Designing a minibinder for a thioesterase family protein

The target is a thioesterase family protein from Peptoniphilaceae.

Target sequence: MASYRRIDDGLDLRLIKDSKLEIIEQNKERLTARWNVWDGALNSIGTCQGMIHFGMADVIAAIVCDREGIVVTKDASCFYHKPLYEGDVEVEAFIGKNGKTNITVEVLFYQKGALCFQSIFTMHATRKTYNE

Starting binder sequence: MSELDRIEARMAAAESDDEFYQLAIEYARVAPGGNYVSDDPEHIRLVREAFAREREHVERTGTLQSVGTVVFFRVQ

Co-folded model of the target and the binder:
């Protein structure tokens, strides 16, 4: 069996909804997007919780891969340069080397012109789909 | 002070991109939360480029740009 179980209310889909993620432009090599640090993403000191940065970047990395089969994250490196605050975040994402099974993606978050978060992902093309 | 503080000071004073990168790897090994570094060559290349940009920032401003933690981890 070459498939995954479908979860209709999966956390990745919920992140897209709650953040109001909007893809602005996408081609085979890059993506630009915008998302919103919403109230529910704030930690106790009033900045975007670190795990939300990773969650949004992980979702975006999968989107920019644009593969027919399911892609999963193999490993990641994250650089938290400046806090993200409530409000709009600008995204740039880039495909590095694009092998058959491993796809390297860089995802950058900017707020008010400043680079706040930088991440590098190794994505794995599973060649699997959702089961029916 | 702490070992992490000492490594950061050495990173600020690094004289090459390779020295800076090696210190950043040492930092990741000591820091709480993880000590895994990717073995994928393209991933490593991009991380080295990210650290080269950070060193350029340090040369220009005298300070590390990152205020949070650099995290390396395996998801699967």
């Amino acid at each position: 069996m070459a498939s995954y179980r479908r979860i209709d209310d999966g956390l990745d889909l919920r992140l897209i909804k709650d953040s109001k993620l909007e893809i602005i432009e996408q081609n085979k090599e890059r993506l630009t997007a915008r998302w919103n640090v919403w109230d529910g993403a704030l930690n106790s000191i009033g900045t975007c919780q670190g795990m939300i940065h990773f969650g949004m970047a992980d979702v975006i990395a999968a989107i920019v891969c644009d593969r027919e089969g399911i892609v999963v994250t193999k490993d990641a490196s994250c650089f938290y340069h400046k806090p993200l605050y409530e409000g709009d975040v600008e995204v740039e994402a880039f495909i590095g080397k694009n092998g058959k099974t491993n796809i390297t993606v860089e995802v950058l978050f900017y707020q008010k012109g400043a680079l706040c978060f930088q991440s590098i992902f190794t994505m794995h093309a599973t060649r699997k789909t959702y089961n029916e | 002070m702490s070992e992490l503080d000492r490594i950061e000071a050495r990173m600020a004073a690094a004289e090459s991109d390779d020295e800076f990168y090696q210190l950043a790897i040492e930092y990741a090994r000591v820091a709480p939360g993880g000590n895994y570094v990717s073995d994928d060559p393209e991933h490593i290349r991009l991380v080295r480029e990210a650290f080269a940009r950070e060193r350029e920032h340090v040369e220009r401003t005298g300070t590390l740009q990152s205020v949070g933690t650099v995290v390396f981890f395996r998801v699967q």

All structures and binding effects described here are computed, and none is measured.

Problem. The starting binder, the initial parent sequence, cannot be placed reliably on the target, so its loop residue D40 and helix 3 residue H43 have no known partners. Does D40T + H43Q reduce predicted affinity?

Solution. Yes, it reduces it, and the parent sequence stays. The variant loses a carboxylate and an imidazole ring, but its placement is also uncertain, so contacts offer no explanation.

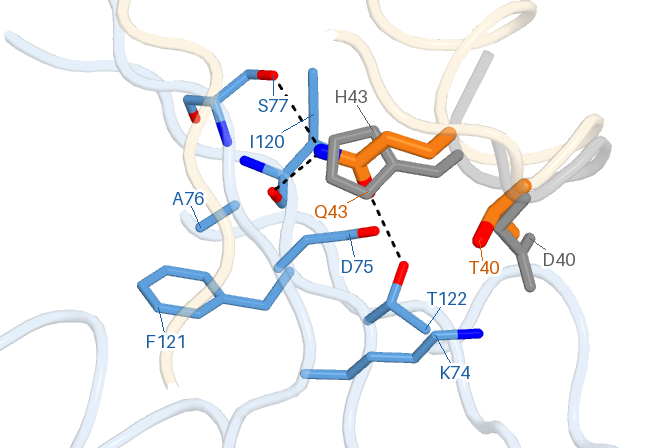
D40T + H43Q near target D75, S77, I120 and T122, with old side chains gray, new ones orange and target residues blue. The close-ups each come from a single predicted structure, whose polar contacts are dashed; the discussion ignores those that don't recur across predictions.

Problem. Y27R replaces a helix 2 aromatic residue, whose contacts are unknown, with a positively charged one. Is this variant predicted to bind less or more avidly than the parent sequence?

Solution. About equally avidly. The binding position remains unresolved, and the substitution is not kept.

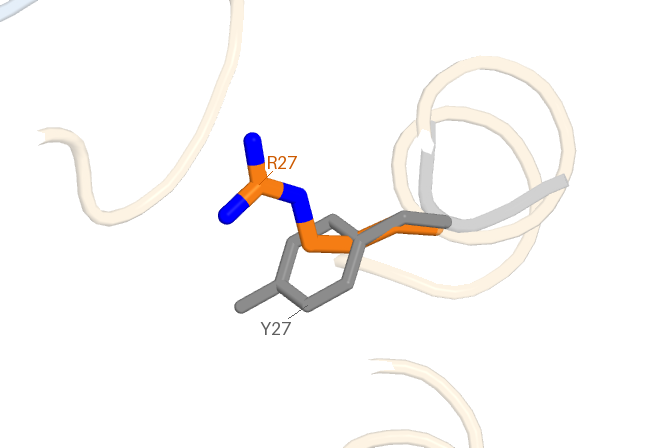
Y27R, with no target residue close enough to draw.

Problem. V71Q + F72L + F73L adds a polar group to the binder's strand and removes two rings, at positions without established partners. Is the variant expected to bind more tightly than the parent sequence?

Solution. No, less tightly, so it is dropped. No dependable arrangement emerges. The new residues may favor a strand less, though their effects cannot be separated.

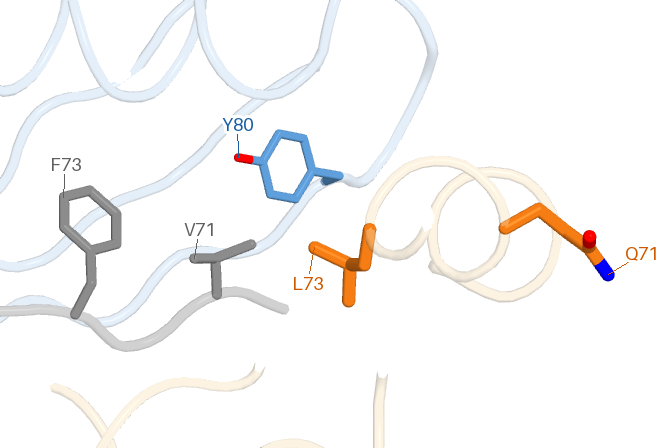
V71Q and F73L near target Y80, with the old binder laid onto the new pose.

Problem. E54A + Q76A trims polar side chains in helix 3 and at the binder's end, neither with assignable contacts. Would it be worth keeping for binding purposes?

Solution. No, predicted binding declines. The modelled complex is too uncertain to show why.

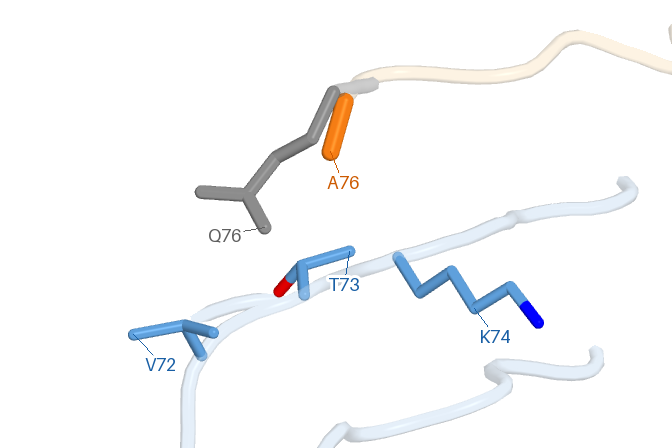
Q76A near target V72, T73 and K74.

Problem. L46E puts a negative charge at a hydrophobic helix 3 position whose partners are undetermined. Does it reduce computed affinity?

Solution. Yes, it reduces it, and L46 stays. The position may need a nonpolar side chain, since burying a charge is costly, but no trustworthy complex confirms this.

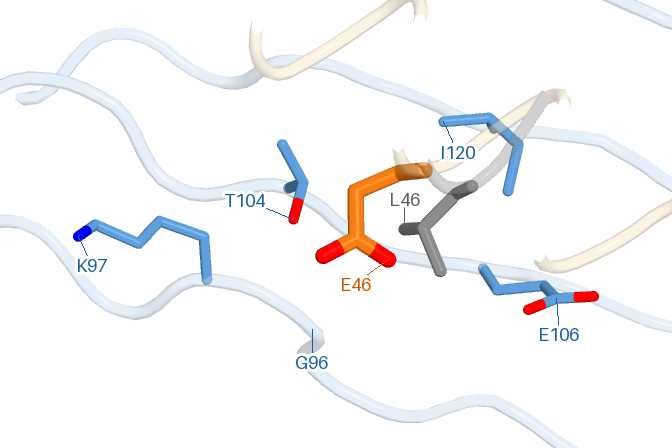
L46E near target K97, T104, E106 and I120.

Problem. V47L + V71F enlarges two valines, in helix 3 and the strand, whose contacts are unknown. Is this variant predicted to bind less or more avidly than the parent sequence?

Solution. More avidly, and it becomes the parent sequence. The binder now has a well-defined position. Its L47 rests against target F79 and I120, while its F71 lies against target Y80 and forms a backbone hydrogen bond with target C78. The larger nonpolar side chains probably cover this surface better and support strand pairing, but neither can be credited alone.

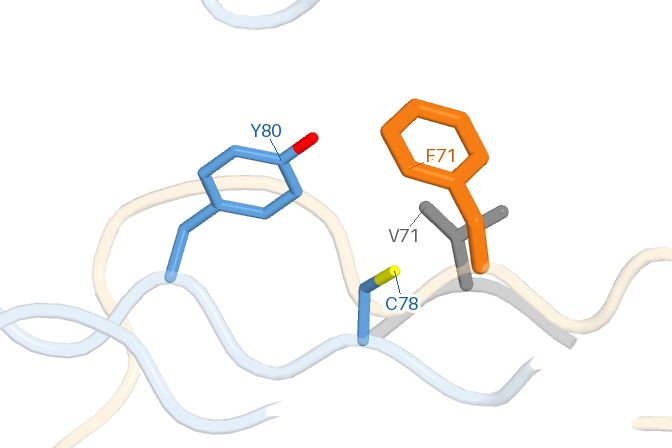
V71F beside target C78 and Y80.

Problem. Binder T69, in the loop before the strand, only grazes target C78 and Y80. Is the T69N variant expected to bind more tightly than the parent sequence?

Solution. Yes, more tightly, and it is carried forward. N69 forms a backbone-to-backbone hydrogen bond with target Y80. Target D75 gains a contact with binder S38 and a salt bridge with binder R74, but loses its hydrogen bond with binder H43. Asparagine, lacking threonine's branch near the backbone, may let the loop extend the strand pairing.

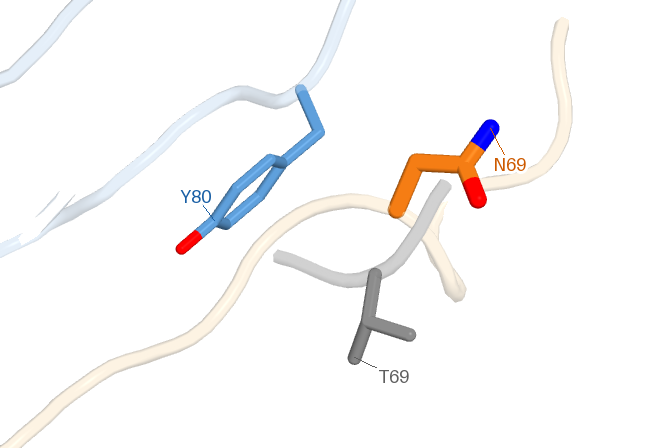
T69N beside target Y80.

Problem. Binder P32 in helix 2 and N35 in the following loop make no lasting contact with the target. Would P32H + N35D be worth keeping?

Solution. Yes, predicted binding improves, and both join the parent sequence. Neither new residue engages the target, but target D75 regains its hydrogen bond with binder H43 and loses those contacts with binder S38 and R74. The benefit seems indirect, perhaps through a change in loop shape.

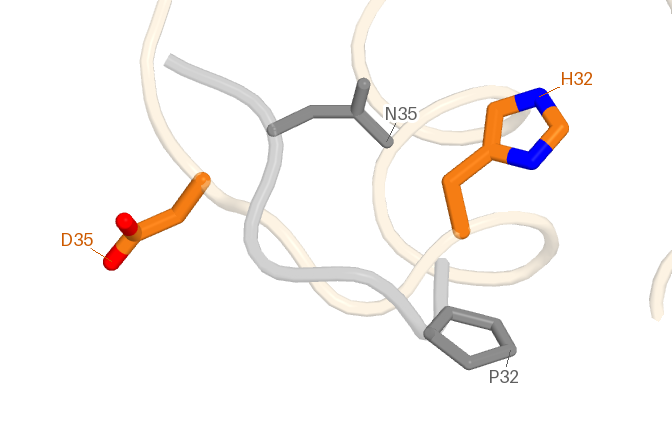
P32H + N35D, with no target residue within drawing range.

Problem. Binder E8 in helix 1 and E59 in helix 3 have no steady target partners, while loop residue Q65 brushes target H81. Does E8L + E59R + Q65P reduce predicted affinity?

Solution. No, it raises it, and all three are kept. None holds a target contact. Binder N69 gains a further hydrogen bond to the backbone of target Y80, while binder H43 stops touching target F121. Proline may stiffen the approach to the strand, though the other substitutions, which alter charge, could matter as much.

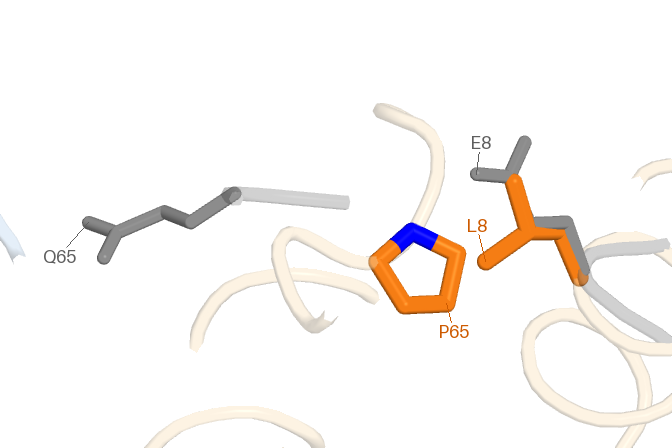
Q65P and E8L, with the old binder laid onto the new pose and no target residue near enough to draw.

Problem. Y21F + I25V removes a hydroxyl and shortens a side chain in helix 2, where neither residue steadily touches the target. Is the variant predicted to bind less or more avidly than the parent sequence?

Solution. Less avidly, so it is set aside. Both positions remain outside the interface, yet binder Q76 loses contact with target V72. Altered packing within the binder may be responsible.

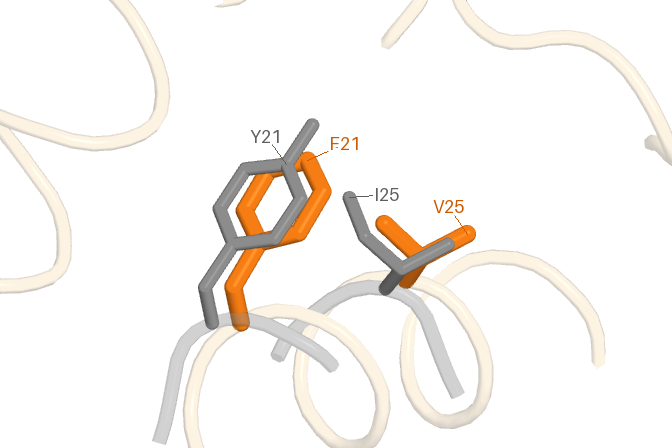
Y21F + I25V, with no target residue nearby to draw.

Problem. In helix 3, binder F51 rests on target F79, and binder R53 skims target E106 and Q118. Is the F51T + R53M variant expected to bind more tightly than the parent sequence?

Solution. No, far less tightly, and it is discarded. The binder no longer settles reliably on the target. Small, polar threonine probably cannot replace the ring against target F79, although losing arginine may also contribute.

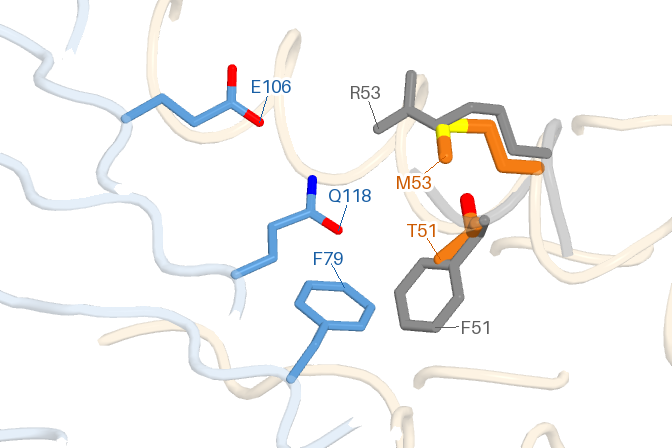
F51T + R53M near target F79, E106 and Q118, with the variant laid onto the earlier design's pose.

Problem. Binder Y21 in helix 2 and H57 in helix 3 lack persistent target contacts. Would Y21L + H57I be worth adopting?

Solution. No, predicted binding declines. Neither new residue joins the interface. Binder S38, H43 and F73 gain contacts with target D75, F121 and A76, respectively, but hydrogen bonds from binder E42 to target K97 and binder H43 to target D75 disappear. The added packing may not repay those losses.

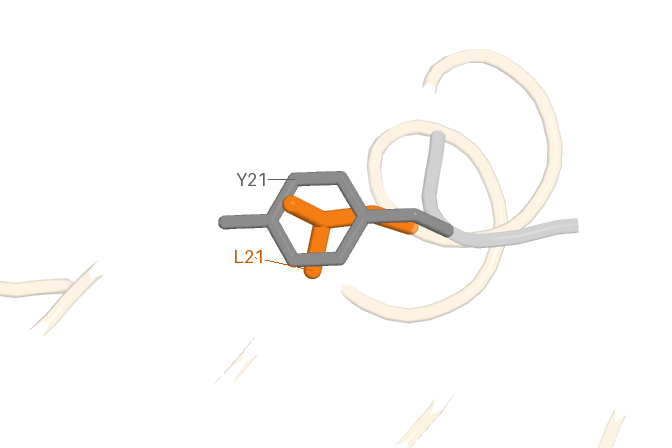
Y21L, with no target residue close enough to show.

Problem. Binder R53 in helix 3 lightly touches target E106 and Q118, while the binder's strand residue V70 sits against target F79. Does R53S + V70L reduce computed affinity?

Solution. Yes, greatly, and the parent sequence stays. The variant's placement becomes uncertain. Leucine may fit poorly beside target F79, and it favors strands less than valine does. However, both variants lacking R53 fare badly, so the arginine may matter too.

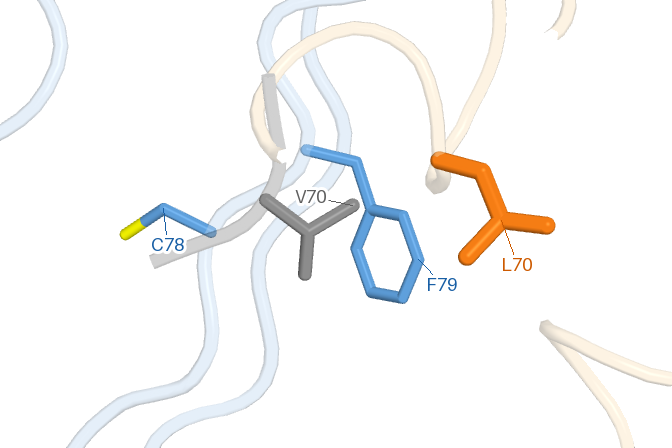
V70L near target C78 and F79, with the variant laid onto the earlier design's pose.

Problem. Y21F alone removes the hydroxyl from a helix 2 residue with no regular target partner. Is this variant predicted to bind less or more avidly than the parent sequence?

Solution. Less avidly, so Y21 is retained. F21 stays off the interface, and binder Q76 again loses target V72. Every variant lacking this hydroxyl falls behind, suggesting that it helps organize the binder itself.

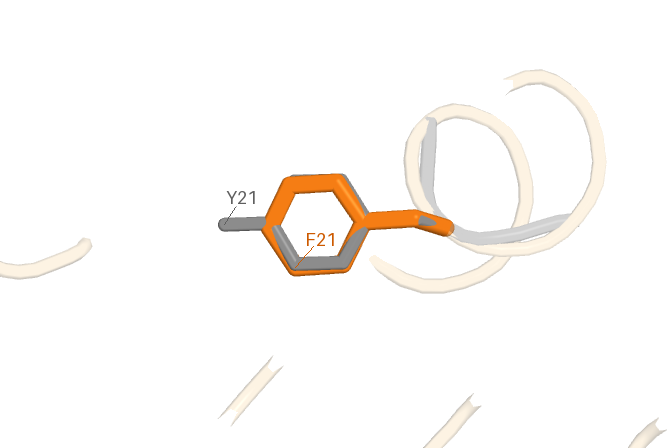
Y21F, with no target residue within drawing range.

Problem. I25V alone removes one carbon from a helix 2 residue that has no stable target contact. Is the variant expected to bind more tightly than the parent sequence?

Solution. No, far less tightly, and I25 stays. V25 also lacks target partners. Binder H43 and F73 gain contacts with target F121 and A76, but binder E42 and N69 lose hydrogen bonds to the backbones of target K97 and Y80, respectively. Looser internal packing could shift the binding face. The contacts do not explain why the decline is milder alongside Y21F.

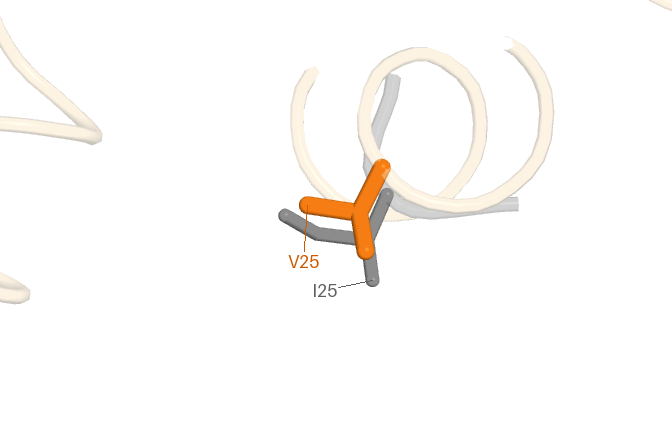
I25V, with no target residue near enough to show.

Problem. Binder loop residue D40 hydrogen-bonds to target N98 and T104 and touches target T122. Binder L47 in helix 3 lies against target F79 and I120. Would D40I + L47P be worth keeping?

Solution. No, predicted binding declines sharply, and the complex loses its defined arrangement. Isoleucine's side chain cannot form hydrogen bonds, while proline tends to break helices and offers less nonpolar surface than leucine. Either could account for the loss.

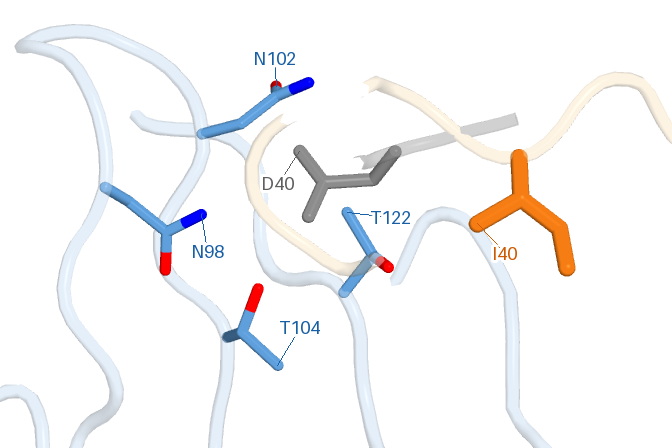
D40I near target N98, N102, T104 and T122, with the variant laid onto the earlier design's pose.

Problem. Binder E42 in helix 3 nestles against target G96, K97, N98 and T104 and hydrogen-bonds to the K97 backbone. Does E42Y reduce predicted affinity?

Solution. Yes, it reduces it, so E42 remains. Y42 touches only target G96 and T104, without the hydrogen bond. Binder N69 also loses a hydrogen bond to target Y80, and binder Q76 leaves target V72. A flexible carboxylate probably suits this polar target loop better than a bulky ring.

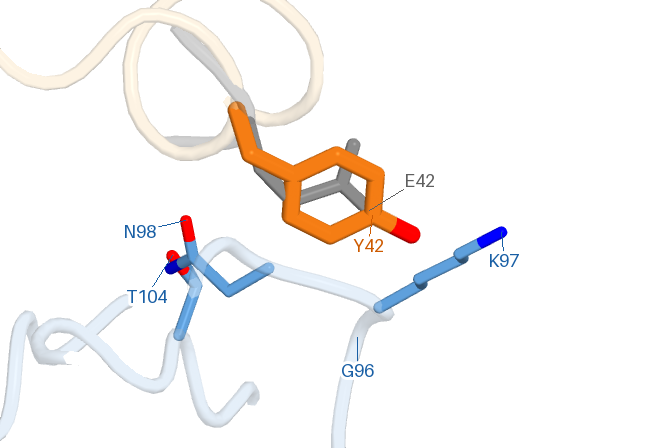
E42Y beside target G96, K97, N98 and T104.

Problem. In the binder's strand, F71 pairs with the backbone of target C78 and lies on target Y80, while F72 touches target S77. Is the F71M + F72M variant predicted to bind less or more avidly than the parent sequence?

Solution. Far less avidly, and it is dropped. The methionines preserve those contacts, though binder N69 loses a hydrogen bond to target Y80. That hardly explains so large a decline. Flat, rigid rings may support the interface better than flexible chains touching the same partners.

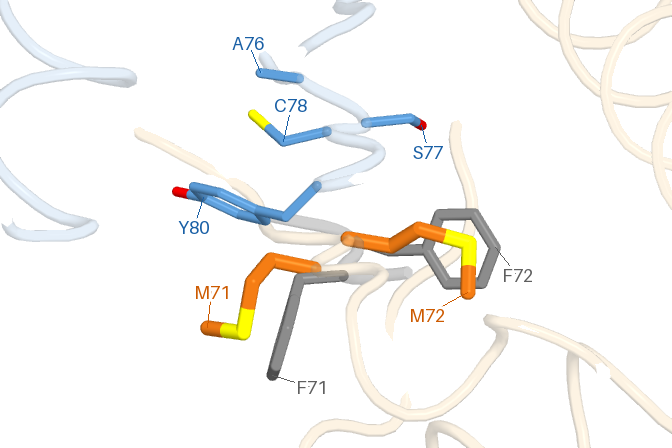
F71M + F72M beside target A76, S77, C78 and Y80.

The best design carries E8L + P32H + N35D + V47L + E59R + Q65P + T69N + V71F. It is predicted to bind far better than the starting binder, with a confidently modelled interface.

Final binder sequence: MSELDRILARMAAAESDDEFYQLAIEYARVAHGGDYVSDDPEHIRLLREAFAREREHVRRTGTLPSVGNVFFFRVQ

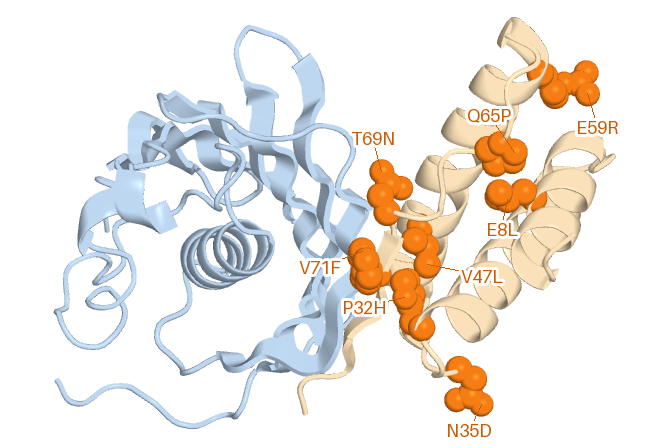
The whole final complex, with the target pale blue, the binder pale orange and side chains that differ from the start as orange spheres.

The predictions favor a binder that pairs with the target's strand, with backbone hydrogen bonds from binder N69, F71 and F73 to target Y80, C78 and A76, respectively, and from binder V75 and Q76 to target K74. Asparagine is preferred over threonine at binder position 69, and phenylalanines over methionines at 71 and 72, judged as a pair.

Beside this strand, the favored design covers target F79 and I120 with nonpolar side chains from binder L46, L47, A50, F51 and V70. Polar groups complete the interface: binder D40 hydrogen-bonds to target N98 and T104, binder E42 to the backbone of target K97, and binder H43 to target D75, S77 and T122. Many of these positions are varied only in combination or not at all, so their individual weights remain uncertain.

Within the binder, the predictions argue against glutamate at 46, tyrosine at 42, and combinations that put proline into helix 3 or replace R53 along with a residue covering target F79. They also favor keeping binder Y21 and I25, where even small trims outside the interface weaken modelled binding.